Sequence changes in a minibinder against a Nocardioides DUF4439 protein

The target was a DUF4439 domain-containing protein from Nocardioides.

Target sequence: MSTSDEPLQTALAAEHAAVYLYAILGGRTSRTTAPALYADLRRAYESHRASRDQLQSLIADAGQQPVGPEPAYATPHGIDATEGIRRAALALERSCVETYAWLVSATDDAQRSWAINALRSGAVRELGFRGTPETFPGIHELADHS

Starting binder sequence: DLLRFIEGLESMVDSFDDDSESARRFRRTMRRFLRRLRRRVESGEMDDPDDLTREALRFLRSLYRRFRDDDDVTAYIIMLIIFVAQFLA

Computed backbone of the complex, before any changes:
């Protein structure tokens, strides 16, 4: 078994879980009473779908069979209320940041560049669900030095 | 340049001006780690930029998990993770 695609398969498995859980969180969120949260959840859902699709493509291009989703995933606790939904989304994005920070170290070249972008996207979503400003000191300076 | 990379991280850690207990613990832990890395670079024990960066990233990921309940420290750790990751790019 080739170990060169195993990191991408790990990330893909995580994205399958994220797509499933964001569908649940979106379904639990009222567009009428919590329109901003609903919009944030929808954007996060689409971002994770895009990452899932890209990982499937990368794995297939390497000649491997992309792993499929599990039949179901555990439903987060406390999602009857808006605060609990936000906390569940935060937990998902923390997991995303951990996964992609690891994936950066486990890949190289084009795959690493893609993983860095996925990491940045997850970081922005995490800070958004925390209530921390999307832009914070140092990010722009780091980008300007590259 | 390995020493420039370490100096960059040291500077970022020193510029974090949060005076909470968690922030002080974070800075102490980071400074100890960076001192160990600097010694290894200066002695020639660490001479591969990719290995240095992977080790720094691994350490920052552990701090990210440790400080998950502190919003300000977490935001700063995320900034450091992105800085380190971009060094590999």
């Amino acid at each position: 078994m080739s170990t060169s695609d195993e990191p991408l398969q790990t990330a893909l498995a995580a994205e399958h879980a994220a797509v499933y859980l964001y569908a649940i969180l979106g379904g639990r969120t009222s567009r009428t009473t919590a329109p901003a949260l609903y919009a944030d959840l929808r954007r996060a859902y689409e971002s994770h779908r895009a990452s899932r699709d890209q990982l499937q493509s990368l794995i297939a291009d390497a000649g491997q069979q992309p792993v499929g989703p599990e039949p179901a995933y555990a439903t987060p606790h406390g999602i009857d209320a808006t605060e609990g939904i936000r906390r569940a989304a935060l937990a998902l994005e923390r997991s995303c940041v951990e996964t992609y920070a690891w994936l950066v170290s486990a890949t190289d070249d084009a795959q690493r560049s893609w993983a860095i972008n996925a990491l940045r996207s997850g970081a922005v979503r995490e800070l958004g669900f925390r209530g921390t400003p999307e832009t914070f000191p140092g990010i722009h300076e780091l980008a300007d030095h590259s | 340049d390995l020493l420039r990379f370490i100096e960059g991280l040291e500077s970022m850690v020193d510029s974090f001006d949060d005076d909470s207990e968690s922030a002080r613990r974070f800075r102490r832990t980071m400074r100890r780690f960076l001192r160990r890395l600097r010694r290894r670079v200066e002695s020639g024990e660490m001479d591969d930029p990719d290995d240095l960066t992977r080790e720094a990233l691994r350490f920052l990921r552990s701090l990210y998990r440790r400080f998950r309940d502190d919003d300000d420290v977490t935001a700063y750790i995320i900034m450091l993770i992105i800085f380190v990751a971009q060094f590999l790019a």

All structures and outcomes here were computed predictions, not measurements.

The first mutant combined L57Y and L88V and was predicted to weaken binding greatly relative to the starting design, its parent. Binder Leu57, in helix 3, had rested against target Val104 and Ser105, and loop residue Leu88 against target Arg112. The mutant could not be placed reliably. Tyrosine may have been too bulky, but neither swap was tested alone.

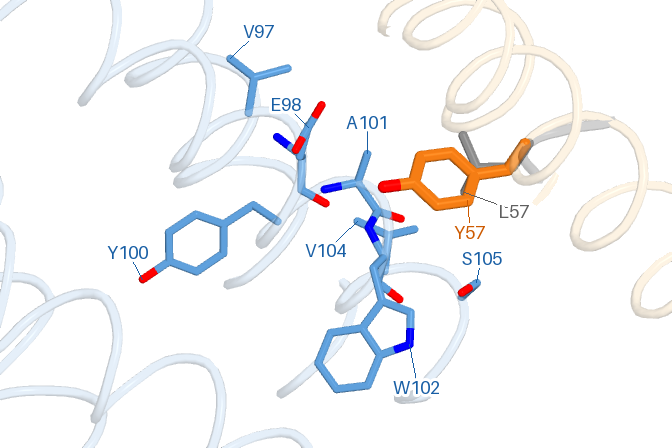
L57Y overlaid on the parent's pose, with the old side chain gray, the new one orange and target residues, including Ala101, Val104 and Ser105, blue. These views use one predicted model apiece and draw its polar contacts as dashes; the description keeps to bonds found in a majority of the models.

R61N with I78H was strongly disfavored by the calculation. In the parent, Arg61 in helix 3 lay against target Ala101 and Trp102, and Ile78 in helix 4 against target Leu127. No dependable pose emerged, so a poor match between the new polar groups and these nonpolar surfaces was only a possible cause.

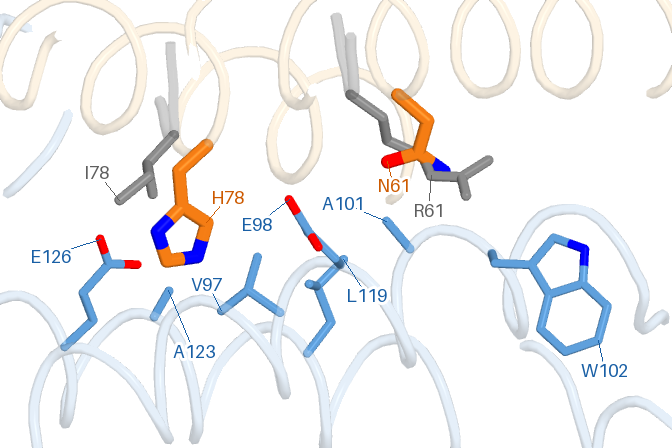
I78H and R61N with target Ala101, Trp102, Ala123 and Glu126.

The modelled interface deteriorated with R54F. Binder Arg54, in helix 3, had hydrogen-bonded to the backbone of target Ser105, despite sitting near the like charge of target Arg112. Phenylalanine touched both residues but could not make that bond, which probably mattered more than relieving the repulsion.

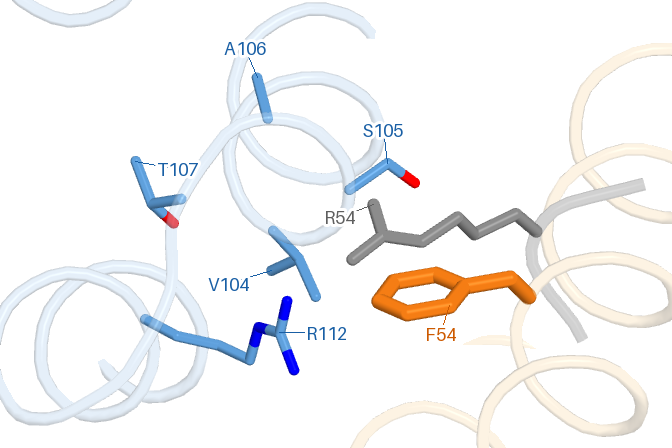
R54F with target Ser105 and Arg112.

Y64L with A75G left predicted binding about the same, and the parent was kept. Tyr64, in binder helix 3, had touched target Arg94, Val97, Glu98 and Glu126, with hydrogen bonds to Arg94 and Glu126; leucine reached only Glu98. Position 75 in helix 4 grazed the target either way. Binder Asp71 moved its salt bridge from target Arg130 to Arg94, part of a rearrangement that may have offset the losses.

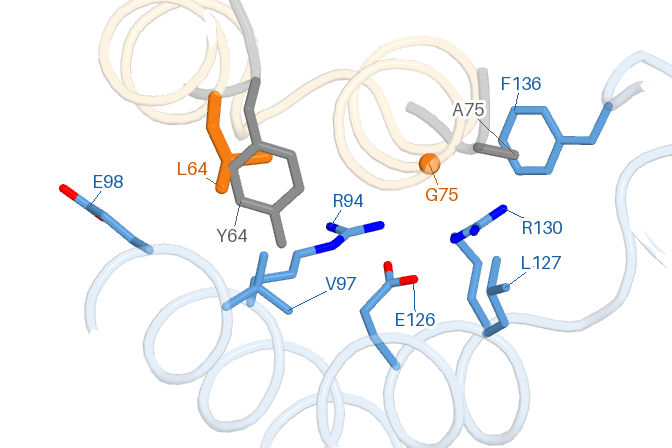
Y64L and A75G with target Arg94, Glu98, Glu126, Arg130 and Phe136.

D72T with M79Y was predicted to strengthen binding, and this mutant became the parent. Both swaps lay in helix 4. Asp72 had lacked a steady partner, whereas Thr72 met target Phe136, plausibly a better neighbor for a methyl group than for a carboxylate. Tyr79 gave up methionine's contact with that ring and only brushed target Leu127 and Ile139. Each swap's share of the gain was unresolved.

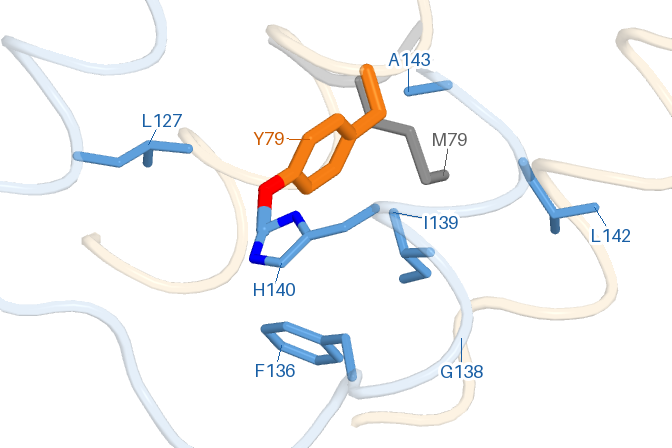
M79Y with target Leu127, Phe136, Ile139 and Leu142.

The pair R65Q and D71N made little difference to the calculation and was not retained. The binder's salt bridges from Arg65 to target Glu98 and from Asp71 to target Arg130 both became hydrogen bonds. Neutral amides apparently served these charged partners about as well.

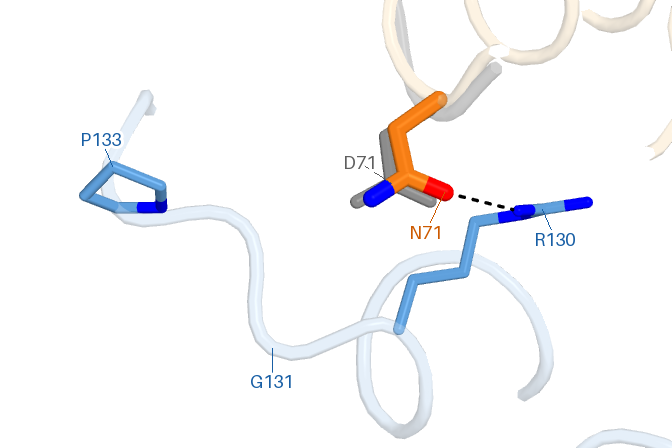
D71N with target Arg130, Gly131 and Pro133.

A75V with I82T was predicted to diminish binding. In helix 4, Val75 added target Leu127 and Thr132 to alanine's contact with Phe136, and Thr82 met target Leu142 where isoleucine had skimmed Arg120. The backbone of binder Arg68 lost its hydrogen bond to target Arg130, although binder Arg54 gained polar contacts. These mixed changes did not clearly explain the decline.

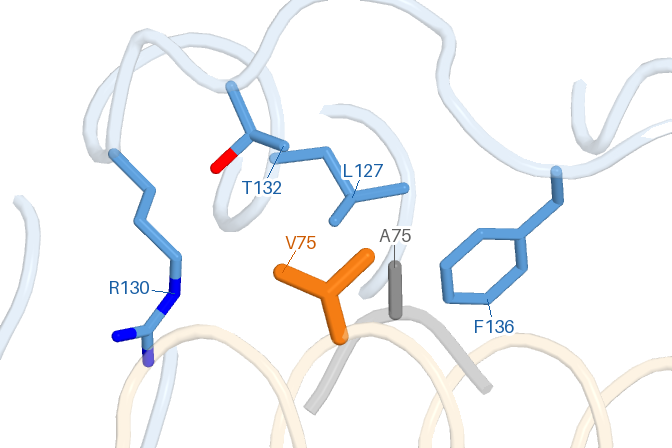
A75V with target Leu127, Thr132 and Phe136.

Introducing I81W and A85E sharply weakened predicted binding. In the parent's helix 4, Ile81 lightly touched target Ala101 and Leu119, and Ala85 sat against target Val104. The mutant had no trustworthy placement. A large ring, a charge or both may have been too much for this nonpolar patch.

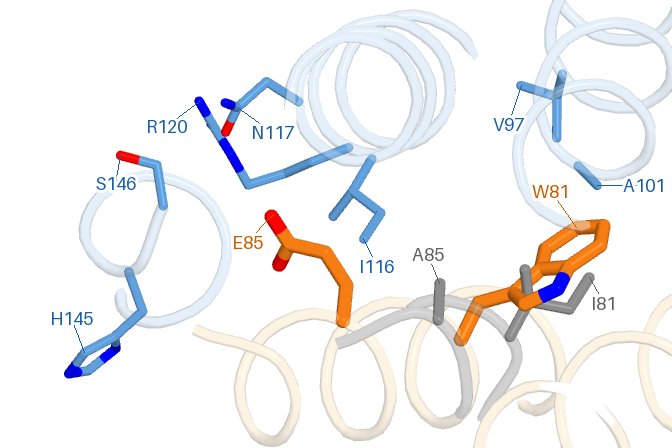
A85E and I81W with target Val97, Ala101, Ile116 and Arg120.

The single swap L88F was favored by the calculation and carried forward. Leucine in this binder loop had touched target Arg112, yet phenylalanine made no lasting target contact. Elsewhere, binder Ile78 gained contact with target Glu126, and binder Gln86 with target Ile116. The benefit may therefore have been indirect, through the seating of helix 4.

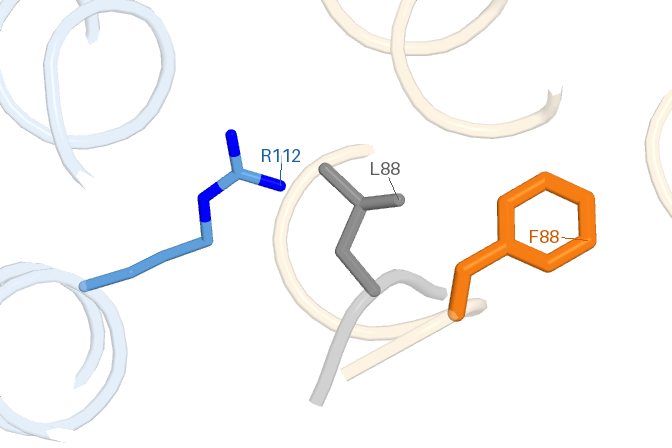
L88F with target Arg112.

With I78L and Q86E the modelled interface improved, giving a new parent. Leu78 kept isoleucine's contacts with target Ala123 and Leu127 and traded Glu126 for the nonpolar Val97. Farther along helix 4, Glu86 stayed against target Ile116 and replaced glutamine's hydrogen bond to target Arg120 with a salt bridge. Binder Arg61 also gained a salt bridge to target Glu98. Better shape fit, charge pairing or both could have contributed.

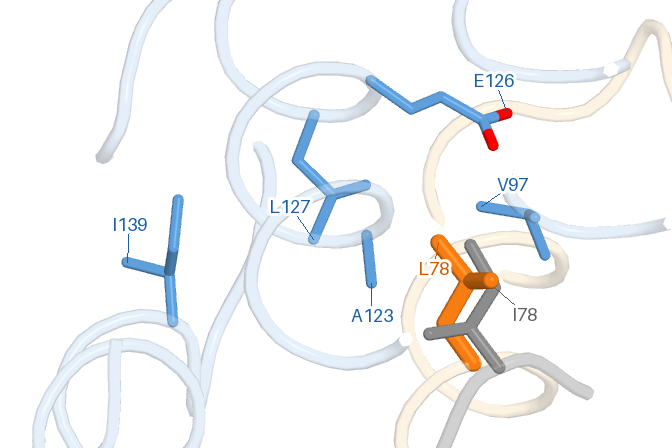
I78L with target Val97, Ala123, Glu126 and Leu127.

R61I and Y64F together were predicted to boost binding, and both entered the parent. Ile61 lost arginine's salt bridge but lay against target Glu98 and Ala101. Phe64 lost tyrosine's hydrogen bond to target Glu126 while keeping its other contacts, including the backbone hydrogen bond to target Arg94. This suggested that nonpolar packing suited this stretch of helix 3, though neither swap was isolated.

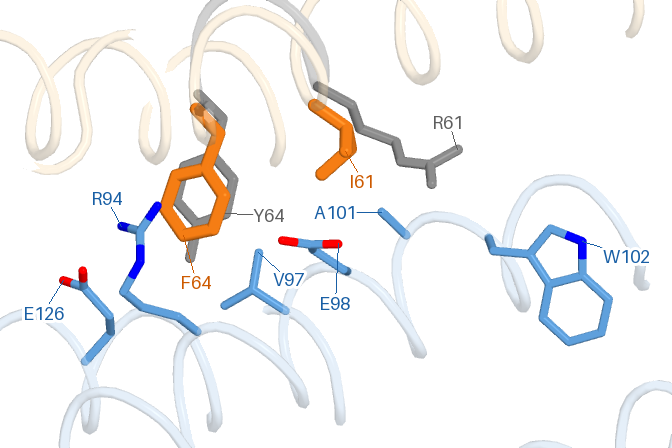
Y64F and R61I with target Arg94, Val97, Glu98, Ala101 and Glu126.

F5Y with A75S was heavily disfavored by the calculation. Position 5, in binder helix 1, had no steady target contact before or after. Ser75 hydrogen-bonded to target Thr132 in place of alanine's contact with Phe136, while binder Arg68 and Asp71 each lost an interaction with target Arg130. The serine may have disturbed this region, but an effect of Tyr5 on the binder's fold was also possible.

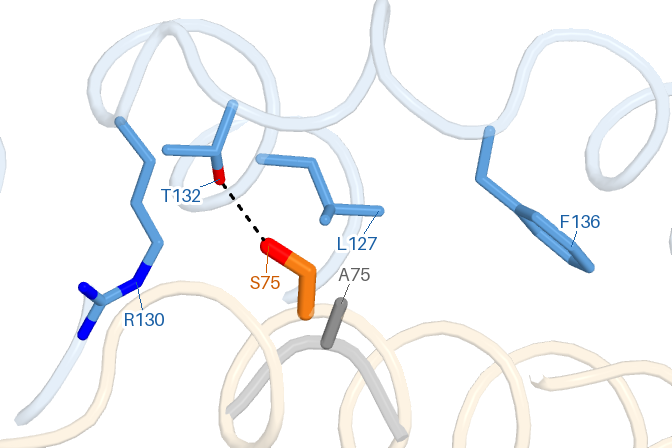
A75S with target Arg130, Thr132 and Phe136.

L57M with I77V made the modelled interface deteriorate markedly. Leu57 had leaned on target Val104, whereas methionine lay against Ala101 and Ser105. Position 77, in helix 4, had no consistent target partner in either form. Binder Phe64 lost contact with target Glu126, and interactions with target Arg130 thinned.

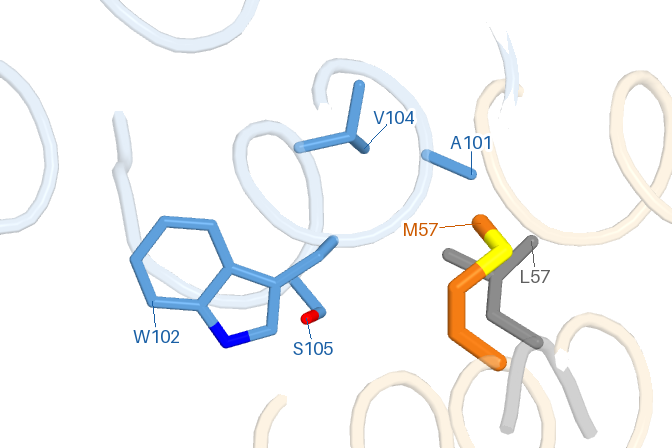
L57M with target Ala101, Trp102, Val104 and Ser105.

L57M alone was also predicted to diminish binding greatly, so the drop did not require I77V. Methionine again left target Val104 for Ala101, and binder Phe64 again parted from target Glu126. Leucine's compact, branched shape probably fitted this spot better than a longer side chain.

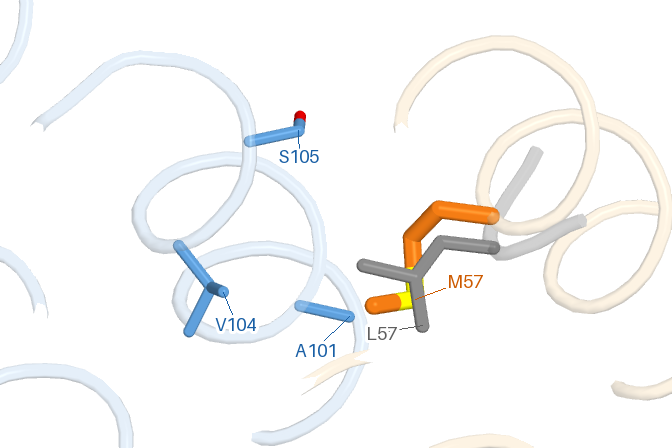
L57M with target Ala101, Val104 and Ser105.

For R54A with Y79I, predicted binding was far weaker. Ala54 lost arginine's hydrogen bond to the target Ser105 backbone and only grazed Arg112. Tyr79, which in this parent rested on target Gly138 and Leu142, gave way to an isoleucine against Leu127, Phe136 and Ile139. The binder shifted, separating its Asp50 from target Arg112 and its Leu57 from target Val104. Either original side chain may have helped hold the pose.

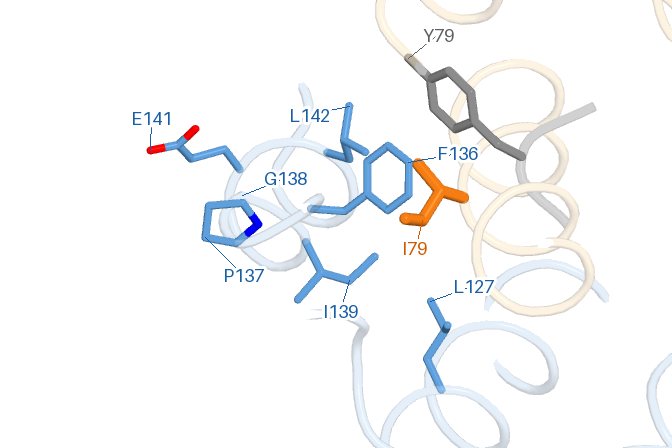
Y79I with target Leu127, Phe136, Gly138, Ile139 and Leu142.

A85K was predicted to weaken binding severely. Binder Ala85 had made glancing contact with target Val104, Ile116 and Leu119, and the lysine mutant could not be positioned with confidence. Together with the earlier mutant containing A85E, this suggested that the nonpolar site had little room for a long, charged side chain.

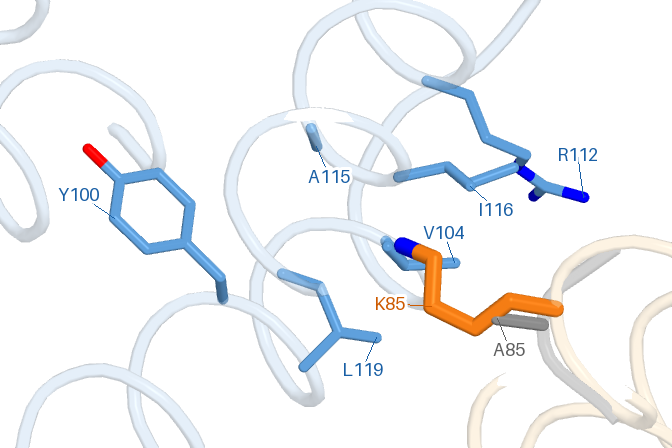
A85K overlaid on the parent's pose, with target Val104, Ile116 and Leu119.

The best design carried R61I, Y64F, D72T, I78L, M79Y, Q86E and L88F. The calculation favored it by a wide margin over the start, and its interface was modelled with confidence.

Final binder sequence: DLLRFIEGLESMVDSFDDDSESARRFRRTMRRFLRRLRRRVESGEMDDPDDLTREALRFLISLFRRFRDDDTVTAYILYLIIFVAEFFA

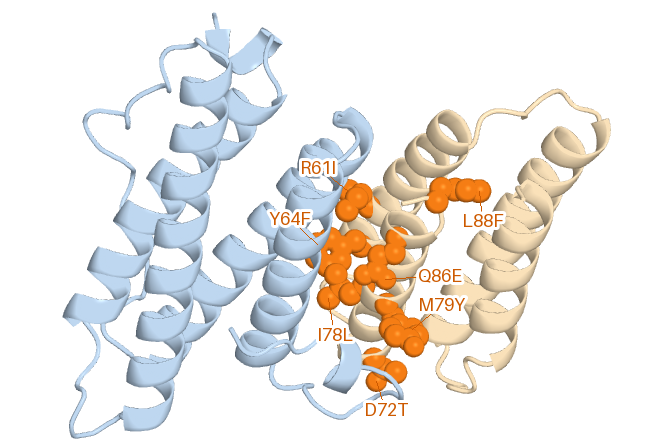
The whole final complex, with the target pale blue, the binder pale orange and side chains that differ from the start as orange spheres.

Overall, the predictions favored a largely nonpolar face on binder helices 3 and 4. On helix 3, that meant leucine at 57 against target Val104, with isoleucine at 61 and phenylalanine at 64 along the target helix from Arg94 to Ala101. On helix 4, it meant leucine at 78 against target Val97, Ala123 and Leu127, tyrosine at 79 by target Gly138 and Leu142, isoleucines at 81 and 82 by target Leu119, and small alanines at 75 and 85. Binder Phe88 seemed to help indirectly.

Around that face, the favored design paired binder Arg54 with the target Ser105 backbone, and binder Asp50 and Glu86 with target Arg112 and Arg120, respectively. Charged residues or amides both served at 65 and 71. The predictions argued most directly against methionine at 57, phenylalanine at 54 and lysine at 85. Evidence against tyrosine at 57, tryptophan at 81 and polar swaps at 75, 78 and 82 was less certain, because each came with a second change.